# Tuning a nanobody against an actinomycete antitoxin protein

The target was an antitoxin Xre/MbcA/ParS-like toxin-binding domain-containing protein from Actinomycetes.

Target sequence, possibly a single domain: MAKQDNVSFMRLVDDVTETVIPQSDFALAVGASERTVQNWSSGQTKPRGDAVRRVLDLVYLVKELREVYTDEGIHIWLQSRNRNLNGRRPLDLLGAGQIDEVLDEVQRVVGGM

Starting nanobody, numbered sequentially along its chain: QVQLVESGGGLVQPGGSLRLSCVASGFTFSDVIWVDMGWFRQAPGKEREGLSLIGALYSGKTSYSDSVKGRFTISRDNAKNTVYLQMNSLKPEDTAVYYCVAFVFSRYSESDYWGQGTQVTVSS

Backbone model:
Amino acid sequence: MAKQDNVSFMRLVDDVTETVIPQSDFALAVGASERTVQNWSSGQTKPRGDAVRRVLDLVYLVKELREVYTDEGIHIWLQSRNRNLNGRRPLDLLGAGQIDEVLDEVQRVVGGM
Amino acid sequence: QVQLVESGGGLVQPGGSLRLSCVASGFTFSDVIWVDMGWFRQAPGKEREGLSLIGALYSGKTSYSDSVKGRFTISRDNAKNTVYLQMNSLKPEDTAVYYCVAFVFSRYSESDYWGQGTQVTVSS
Repeated sequence: MAKQDNVSFMRLVDDVTETVIPQSDFALAVGASERTVQNWSSGQTKPRGDAVRRVLDLVYLVKELREVYTDEGIHIWLQSRNRNLNGRRPLDLLGAGQIDEVLDEVQRVVGGM
Repeated sequence: QVQLVESGGGLVQPGGSLRLSCVASGFTFSDVIWVDMGWFRQAPGKEREGLSLIGALYSGKTSYSDSVKGRFTISRDNAKNTVYLQMNSLKPEDTAVYYCVAFVFSRYSESDYWGQGTQVTVSS
């Protein structure tokens, strides 16, 4: 049984990794090891410190992209080189901690300016 | 000032059924990105135990603990901001205070909210 105080992060991480991106891509996007993401998804641990922020940033980004893409479309978007990001993958930018550039591009795609 | 209010507890014989309700109010949803709602219980002298959760914003994904799987069913009515727990085939070991819970994620933080609890007593 998952620990009580970990269950909500467990369900959130498990849902995203079952529907949008595999655990390996989730790990890259939040700057964690795949084993760490497995531990979150199983309820053994939960994100702490900076990891919380990066997980919540990723979930917010997914929520925004769902306005215009299917879950598979979001996965493709995250792993595809993007001309407006100088030919870089959003997934790699997230892993490098460059959330602001990715969020700006998401806002443009969803219906921004 | 998020509030969760449980109802539907009471005394029931073994094998009987009860339906718990949890009405949610006071959420400020503009910055909320994920919500799970559900039920925990605590029997005298025992640790609080998670029973069931249901996604309340995007996914309606449900989960159940092994101790209640097949006997309890969680459901949600979005129009009423209400989550239900249908409890069938009740046993004396189901006797506990049942708490509604909400796990709420904003872009910047996570919070949990708990109701006051409703007593369920299963005895002959």

All structures and verdicts on binding here are predictions from a computed interface, not measurements.

## The aromatic side chains of CDR1 and CDR3

Round 1 made Trp34Leu + Lys61Arg + Phe103Glu in the starting nanobody, the first incumbent. Trp34 had rested on target Leu12 and Asp15, Lys61 had salt-bridged target Asp14 and Glu18, and Phe103 had covered target Val7 and Ser8. The variant ranked far lower. It had no reliable pose, leaving the cause unresolved.

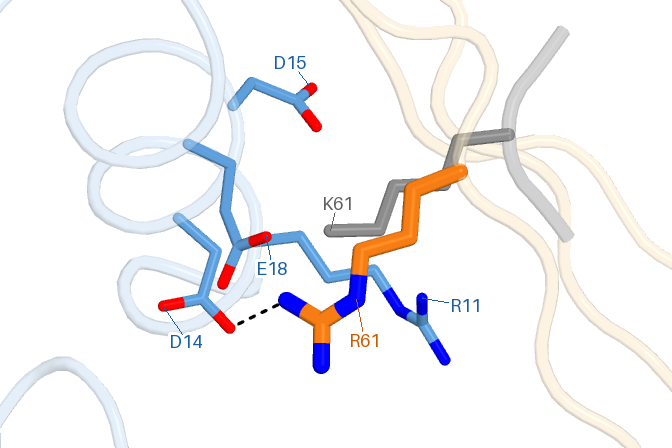
Lys61Arg, old side chain gray and new orange, with target Arg11, Asp14, Asp15 and Glu18 in blue. Throughout, dashed lines are the polar contacts of just the one model drawn; the text counts only contacts that most of the models share.

Round 2, Phe103Tyr + Phe105Leu, revisited Phe103 and replaced a ring spanning target Ser8, Phe9, Leu12 and Leu56. It ranked about level, and the incumbent stayed. Tyr103 only grazed Ser8, while Leu105 kept Ser8 and Phe9, suggesting that a smaller hydrophobic residue could suffice there.

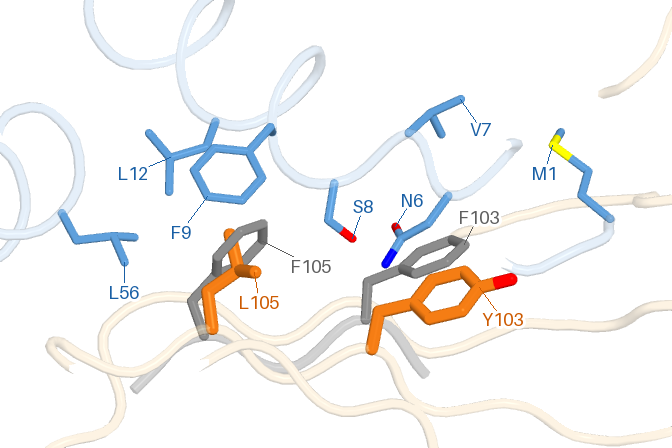
Phe103Tyr + Phe105Leu with target Val7, Ser8, Phe9, Leu12 and Leu56.

Round 3, Trp34Leu + Phe103Ile + Ser109Gly, replaced the rings on target Leu12 and Val7, along with a serine skimming target Leu56. This was expected to hurt badly. No dependable pose emerged, perhaps because branched side chains could not fill the space the rings left.

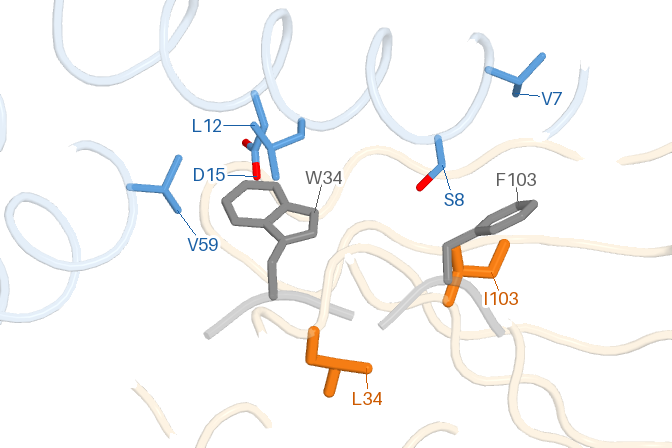
Trp34Leu + Phe103Ile with target Val7, Ser8, Leu12 and Asp15.

In round 4, Arg107Asn + Glu110Trp changed an arginine that salt-bridged target Asp57 and lay against Tyr60, and a glutamate touching target Phe9. The ranking hardly moved, and neither mutation was kept. In a shifted pose, Asn107 lost those contacts while Trp110 spread over target Asp5, Ser8, Phe9 and Leu12, possibly offsetting the loss.

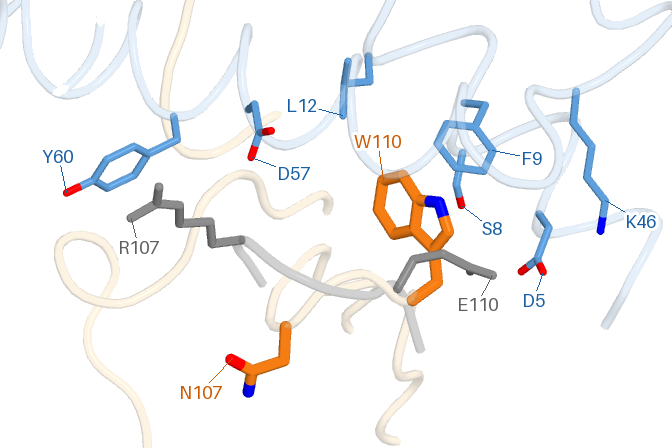
Arg107Asn + Glu110Trp with target Asp5, Phe9, Asp57 and Tyr60.

Round 5, Ser59Lys + Arg107Leu + Ser109Leu, altered the same arginine and two serines lightly touching target Asp15 and Leu56. It ranked far below the incumbent and could not be placed reliably. Leucine cannot pair with target Asp57, which may have contributed.

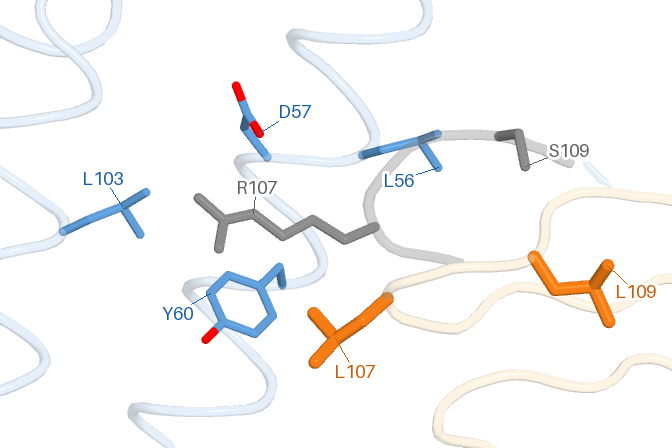
Arg107Leu + Ser109Leu, overlaid on the incumbent's pose, with target Leu56, Asp57 and Tyr60.

Round 6 tried Trp34Tyr + Arg107Val, at the contacts with target Leu12 and Asp15 and with target Asp57 and Tyr60. The pair was expected to hurt severely. Without a trustworthy pose, the change of ring could not be separated from the loss of charge.

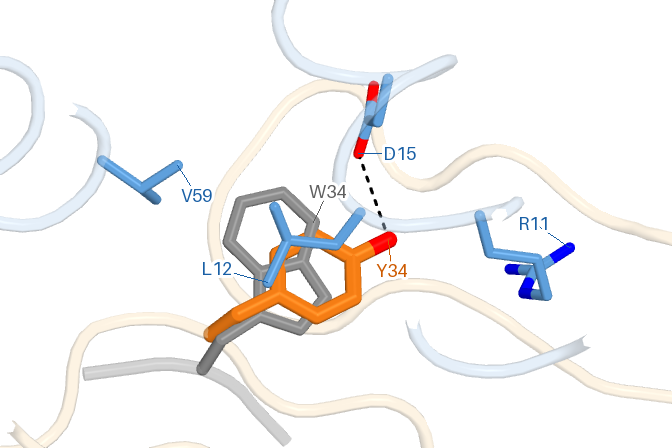
Trp34Tyr with target Arg11, Leu12, Asp15 and Val59.

## Around target Arg11

Round 7, Asp36Gln + Phe105Asn, replaced the salt-bridge partner of target Arg11 and the ring on target Phe9 and Leu12. It ranked much lower, with no convincing pose. Neutralizing the acid and putting an amide into a hydrophobic patch were both plausible costs.

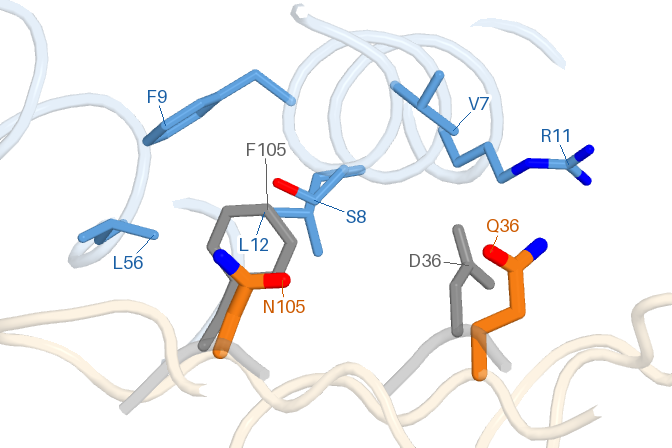
Asp36Gln + Phe105Asn with target Phe9, Arg11, Leu12 and Leu56.

Round 8 brought Leu53Gln + Lys61Trp. Leu53 had sat against target Val7 and Arg11, and Lys61 had paired with target Asp14 and Glu18. The variant ranked far lower. The nanobody shifted, with Gln53 hydrogen-bonding to target Ser8 and Trp61 lying on Val7 and Arg11. These contacts apparently could not repay the lost salt bridges and the broken bond from nanobody Ser63 to Arg11.

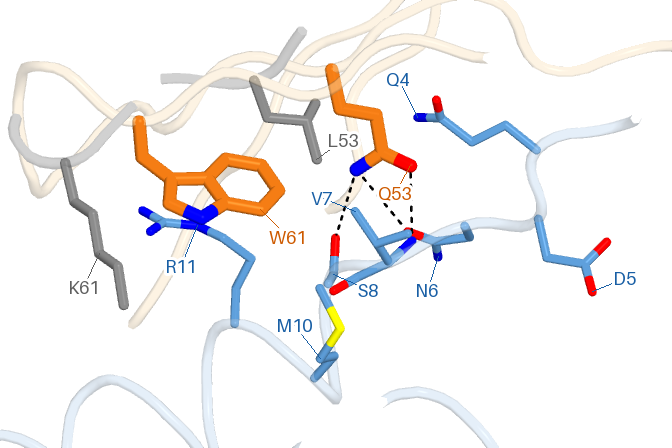
Leu53Gln + Lys61Trp with target Gln4, Val7, Ser8 and Arg11.

## The target helix from Leu56 to Lys63

Round 9, Ser106Ala + Arg107His + Glu110Asp, changed residues that respectively brushed target Leu56, salt-bridged target Asp57 and touched target Phe9. It was expected to hurt. His107 kept contact with target Tyr60 but offered Asp57 a hydrogen bond in place of the salt bridge, and Asp110 lost Phe9. Weaker charge pairing and shorter reach may both have mattered.

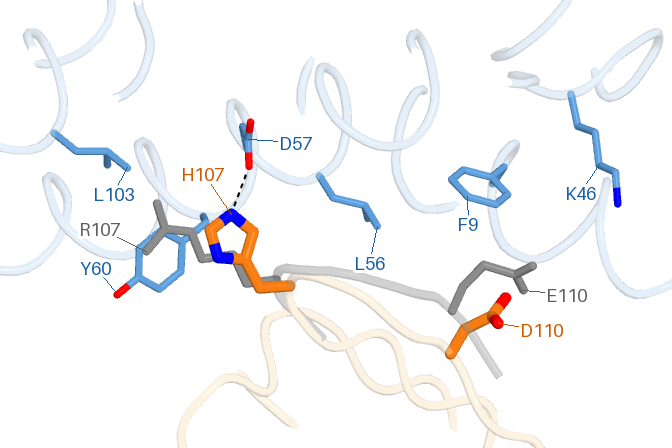
Arg107His + Glu110Asp with target Phe9, Lys46, Asp57 and Tyr60.

Round 10 introduced Ile33Val + Ser106Thr. Ile33 had lain across target Leu56, Val59, Tyr60 and Lys63, with Ser106 at the edge of Leu56. The variant ranked higher and became the incumbent. Val33 kept only Val59 and Tyr60, and Thr106 remained peripheral, but nanobody Asp36 gained a hydrogen bond to target Ser8 and nanobody Phe103 reached target Gln4. The smaller valine may have let the interface settle, though its effect was not isolated.

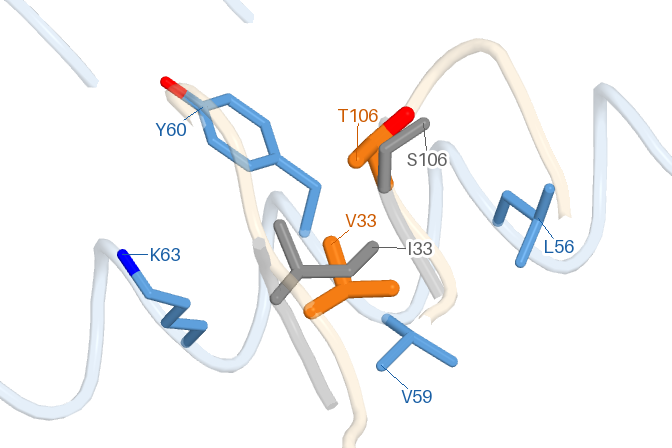
Ile33Val + Ser106Thr with target Leu56, Val59, Tyr60 and Lys63.

Round 11 added Val32Tyr + Asp36Glu + Arg107Tyr. Val32 had scarcely reached target Lys63, while the other two had salt-bridged target Arg11 and Asp57. The combination was expected to hurt greatly and gave no reliable pose. A longer acid and an uncharged ring may have disturbed both pairings.

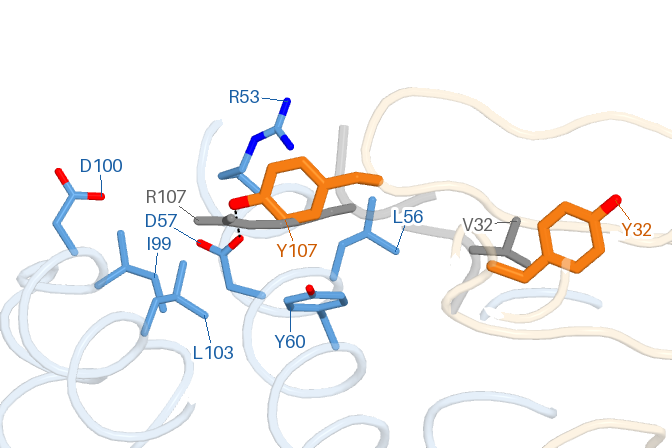
Val32Tyr + Arg107Tyr with target Arg53, Leu56, Asp57 and Tyr60.

## CDR1 and CDR2 along the target's N-terminal helix

Round 12, Leu53Gly + Phe105Tyr, changed the leucine then touching target Gln4, Val7 and Arg11, and the ring over target Phe9 and Leu12. It ranked far lower. Gly53 made almost no contact, while Tyr105 hydrogen-bonded to target Ser8 but left Leu12. Lost hydrophobic packing was a likely cause, and nanobody Glu110 also lost a salt bridge to target Lys46.

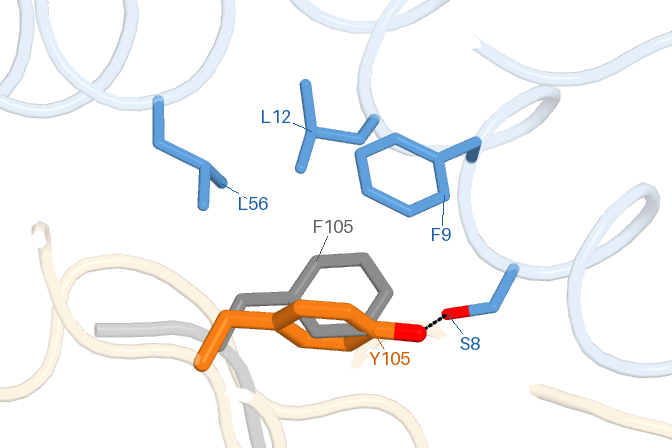
Phe105Tyr with target Ser8, Phe9, Leu12 and Leu56.

In round 13, Trp34Gly + Leu53Pro replaced two side chains that both leaned on target Arg11. This was expected to hurt heavily, and no credible pose formed. Glycine removes the ring and proline can distort a strand, so both packing and backbone shape may have suffered.

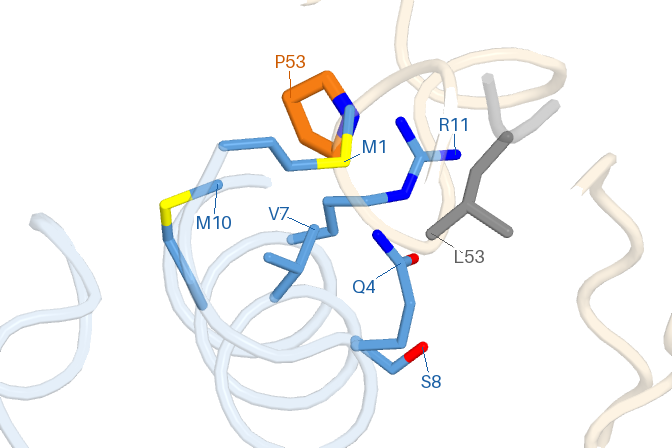
Leu53Pro, overlaid on the incumbent's pose, with target Gln4, Val7, Ser8 and Arg11.

Round 14, Trp34Pro + Leu53Ser + Ile54Met, changed the same pair and an isoleucine in glancing contact with target Arg11. It ranked much lower, with its placement uncertain. As in round 13, stripping hydrophobic bulk from this region probably contributed.

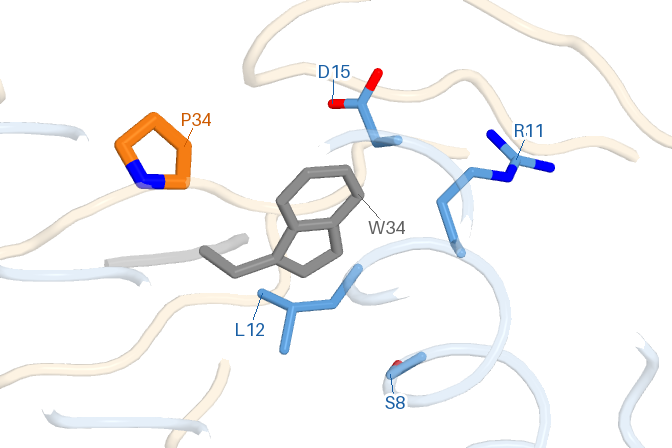
Trp34Pro with target Ser8, Arg11, Leu12 and Asp15.

Round 15 combined Asp31Thr + Val32Ile + Trp34Tyr. The first two residues had only skimmed target Tyr60 and Lys63, whereas Trp34 had covered target Arg11, Leu12 and Asp15. The set was expected to help, and all three mutations entered the incumbent.

Thr31 and Ile32 made little or no contact. Tyr34 stayed on Leu12 and Asp15 and added hydrogen bonds to Asp15 and the Arg11 backbone. Nanobody Tyr58 left Lys63, met target Asp15 and Val16, and hydrogen-bonded to target Thr19, although nanobody Asp36 lost its bond to target Ser8. A ring with a hydroxyl seemed to suit this partly polar site. Trp34Tyr had also appeared in round 6, so that loss more likely reflected Arg107Val or the earlier background.

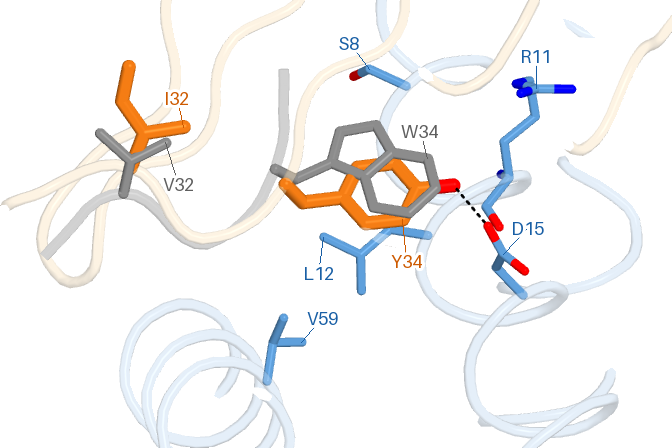
Val32Ile + Trp34Tyr with target Arg11, Leu12, Asp15 and Val59.

Round 16, Val33Leu + Lys61His, changed the contact with target Val59 and Tyr60 and the partner of target Asp14 and Glu18. It ranked lower. Leu33 touched the same residues as valine, but His61 formed neither salt bridge, and nanobody Tyr34 and Tyr58 lost their bonds to target Arg11 and Thr19. Short, mostly neutral histidine probably served the acidic patch poorly.

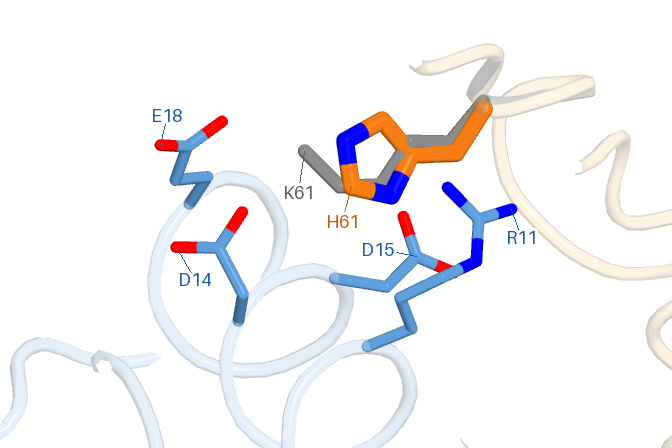
Lys61His with target Arg11, Asp14, Asp15 and Glu18.

Round 17, Asp36Ser + Tyr58Trp + Arg107Ser, replaced the partners of target Arg11 and Asp57 and a tyrosine nestled among target Asp15, Val16, Thr19, Val62 and Arg66. It ranked far lower. The nanobody moved, with Ser36 bonding to the backbone of target Val68, Trp58 grazing target Glu72 and Ser107 finding no lasting partner. The lost charge pairs may have been holding its orientation.

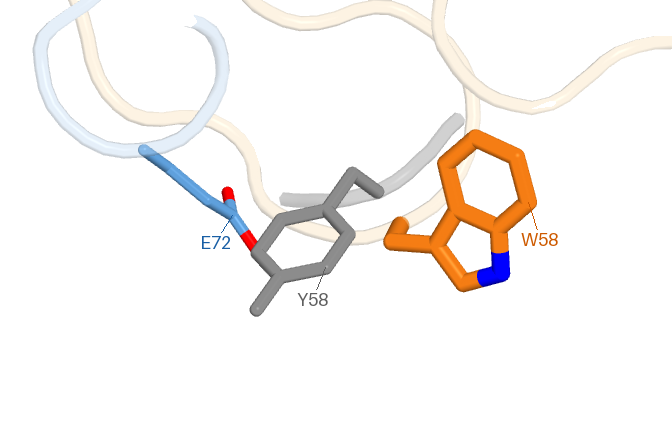
Tyr58Trp with target Glu72, the incumbent overlaid on the new pose.

Round 18 tried Thr28Asn + Val33Ile + Ser59Thr. Thr28 had made no stable contact, Val33 had touched target Val59 and Tyr60, and Ser59 had hydrogen-bonded to target Asp15. The mutations were expected to hurt. Asn28 stayed free, Ile33 regained target Leu56 and Lys63, and Thr59 kept its bond while pressing on target Asp15 and Thr19. Yet the same tyrosine bonds broke as in round 16, suggesting that added bulk displaced useful neighbors.

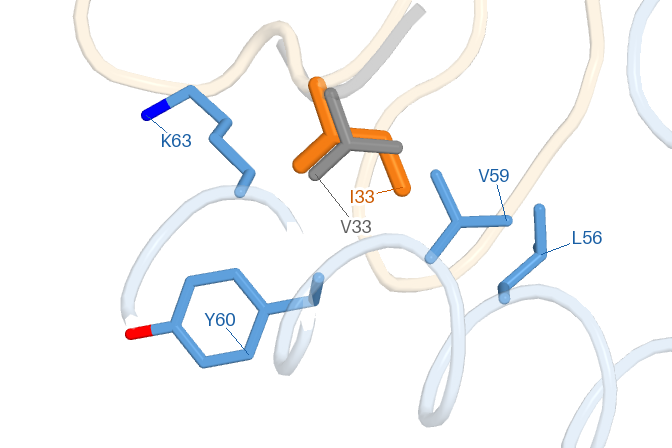
Val33Ile with target Leu56, Val59, Tyr60 and Lys63.

## The whole interface

The best design came from round 15 and carried Asp31Thr + Val32Ile + Ile33Val + Trp34Tyr + Ser106Thr. It ranked far higher than the start, with a confidently predicted interface.

Final sequence: QVQLVESGGGLVQPGGSLRLSCVASGFTFSTIVYVDMGWFRQAPGKEREGLSLIGALYSGKTSYSDSVKGRFTISRDNAKNTVYLQMNSLKPEDTAVYYCVAFVFTRYSESDYWGQGTQVTVSS

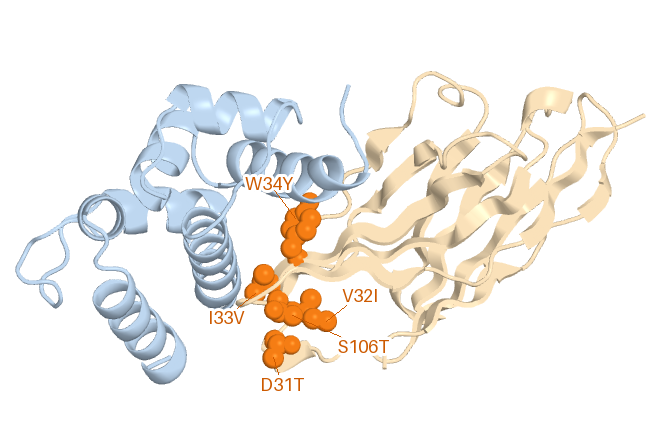
The final complex, target pale blue and nanobody pale orange, with side chains that differ from the start as orange spheres.

The predictions favored a binder that matched the target's charges: Asp36 against target Arg11, Lys61 against target Asp14 and Glu18, and Arg107 against target Asp57. They also favored hydrophobic support, with Leu53 on target Arg11, Phe105 on target Phe9, Leu12 and Leu56, and a compact Val33 on target Val59 and Tyr60. Around target Asp15 and Thr19, they preferred rings that could also hydrogen-bond, as the binder's Tyr34 and Tyr58 did.

Variants ranked lower when they lost the ring at binder position 34, replaced Leu53, enlarged Val33 or altered those charge pairs, except when Arg107Asn came with Glu110Trp. Because mutations always came in groups, these preferences remained inferences, but they pointed toward matched charges and well-placed hydrogen bonds over added bulk.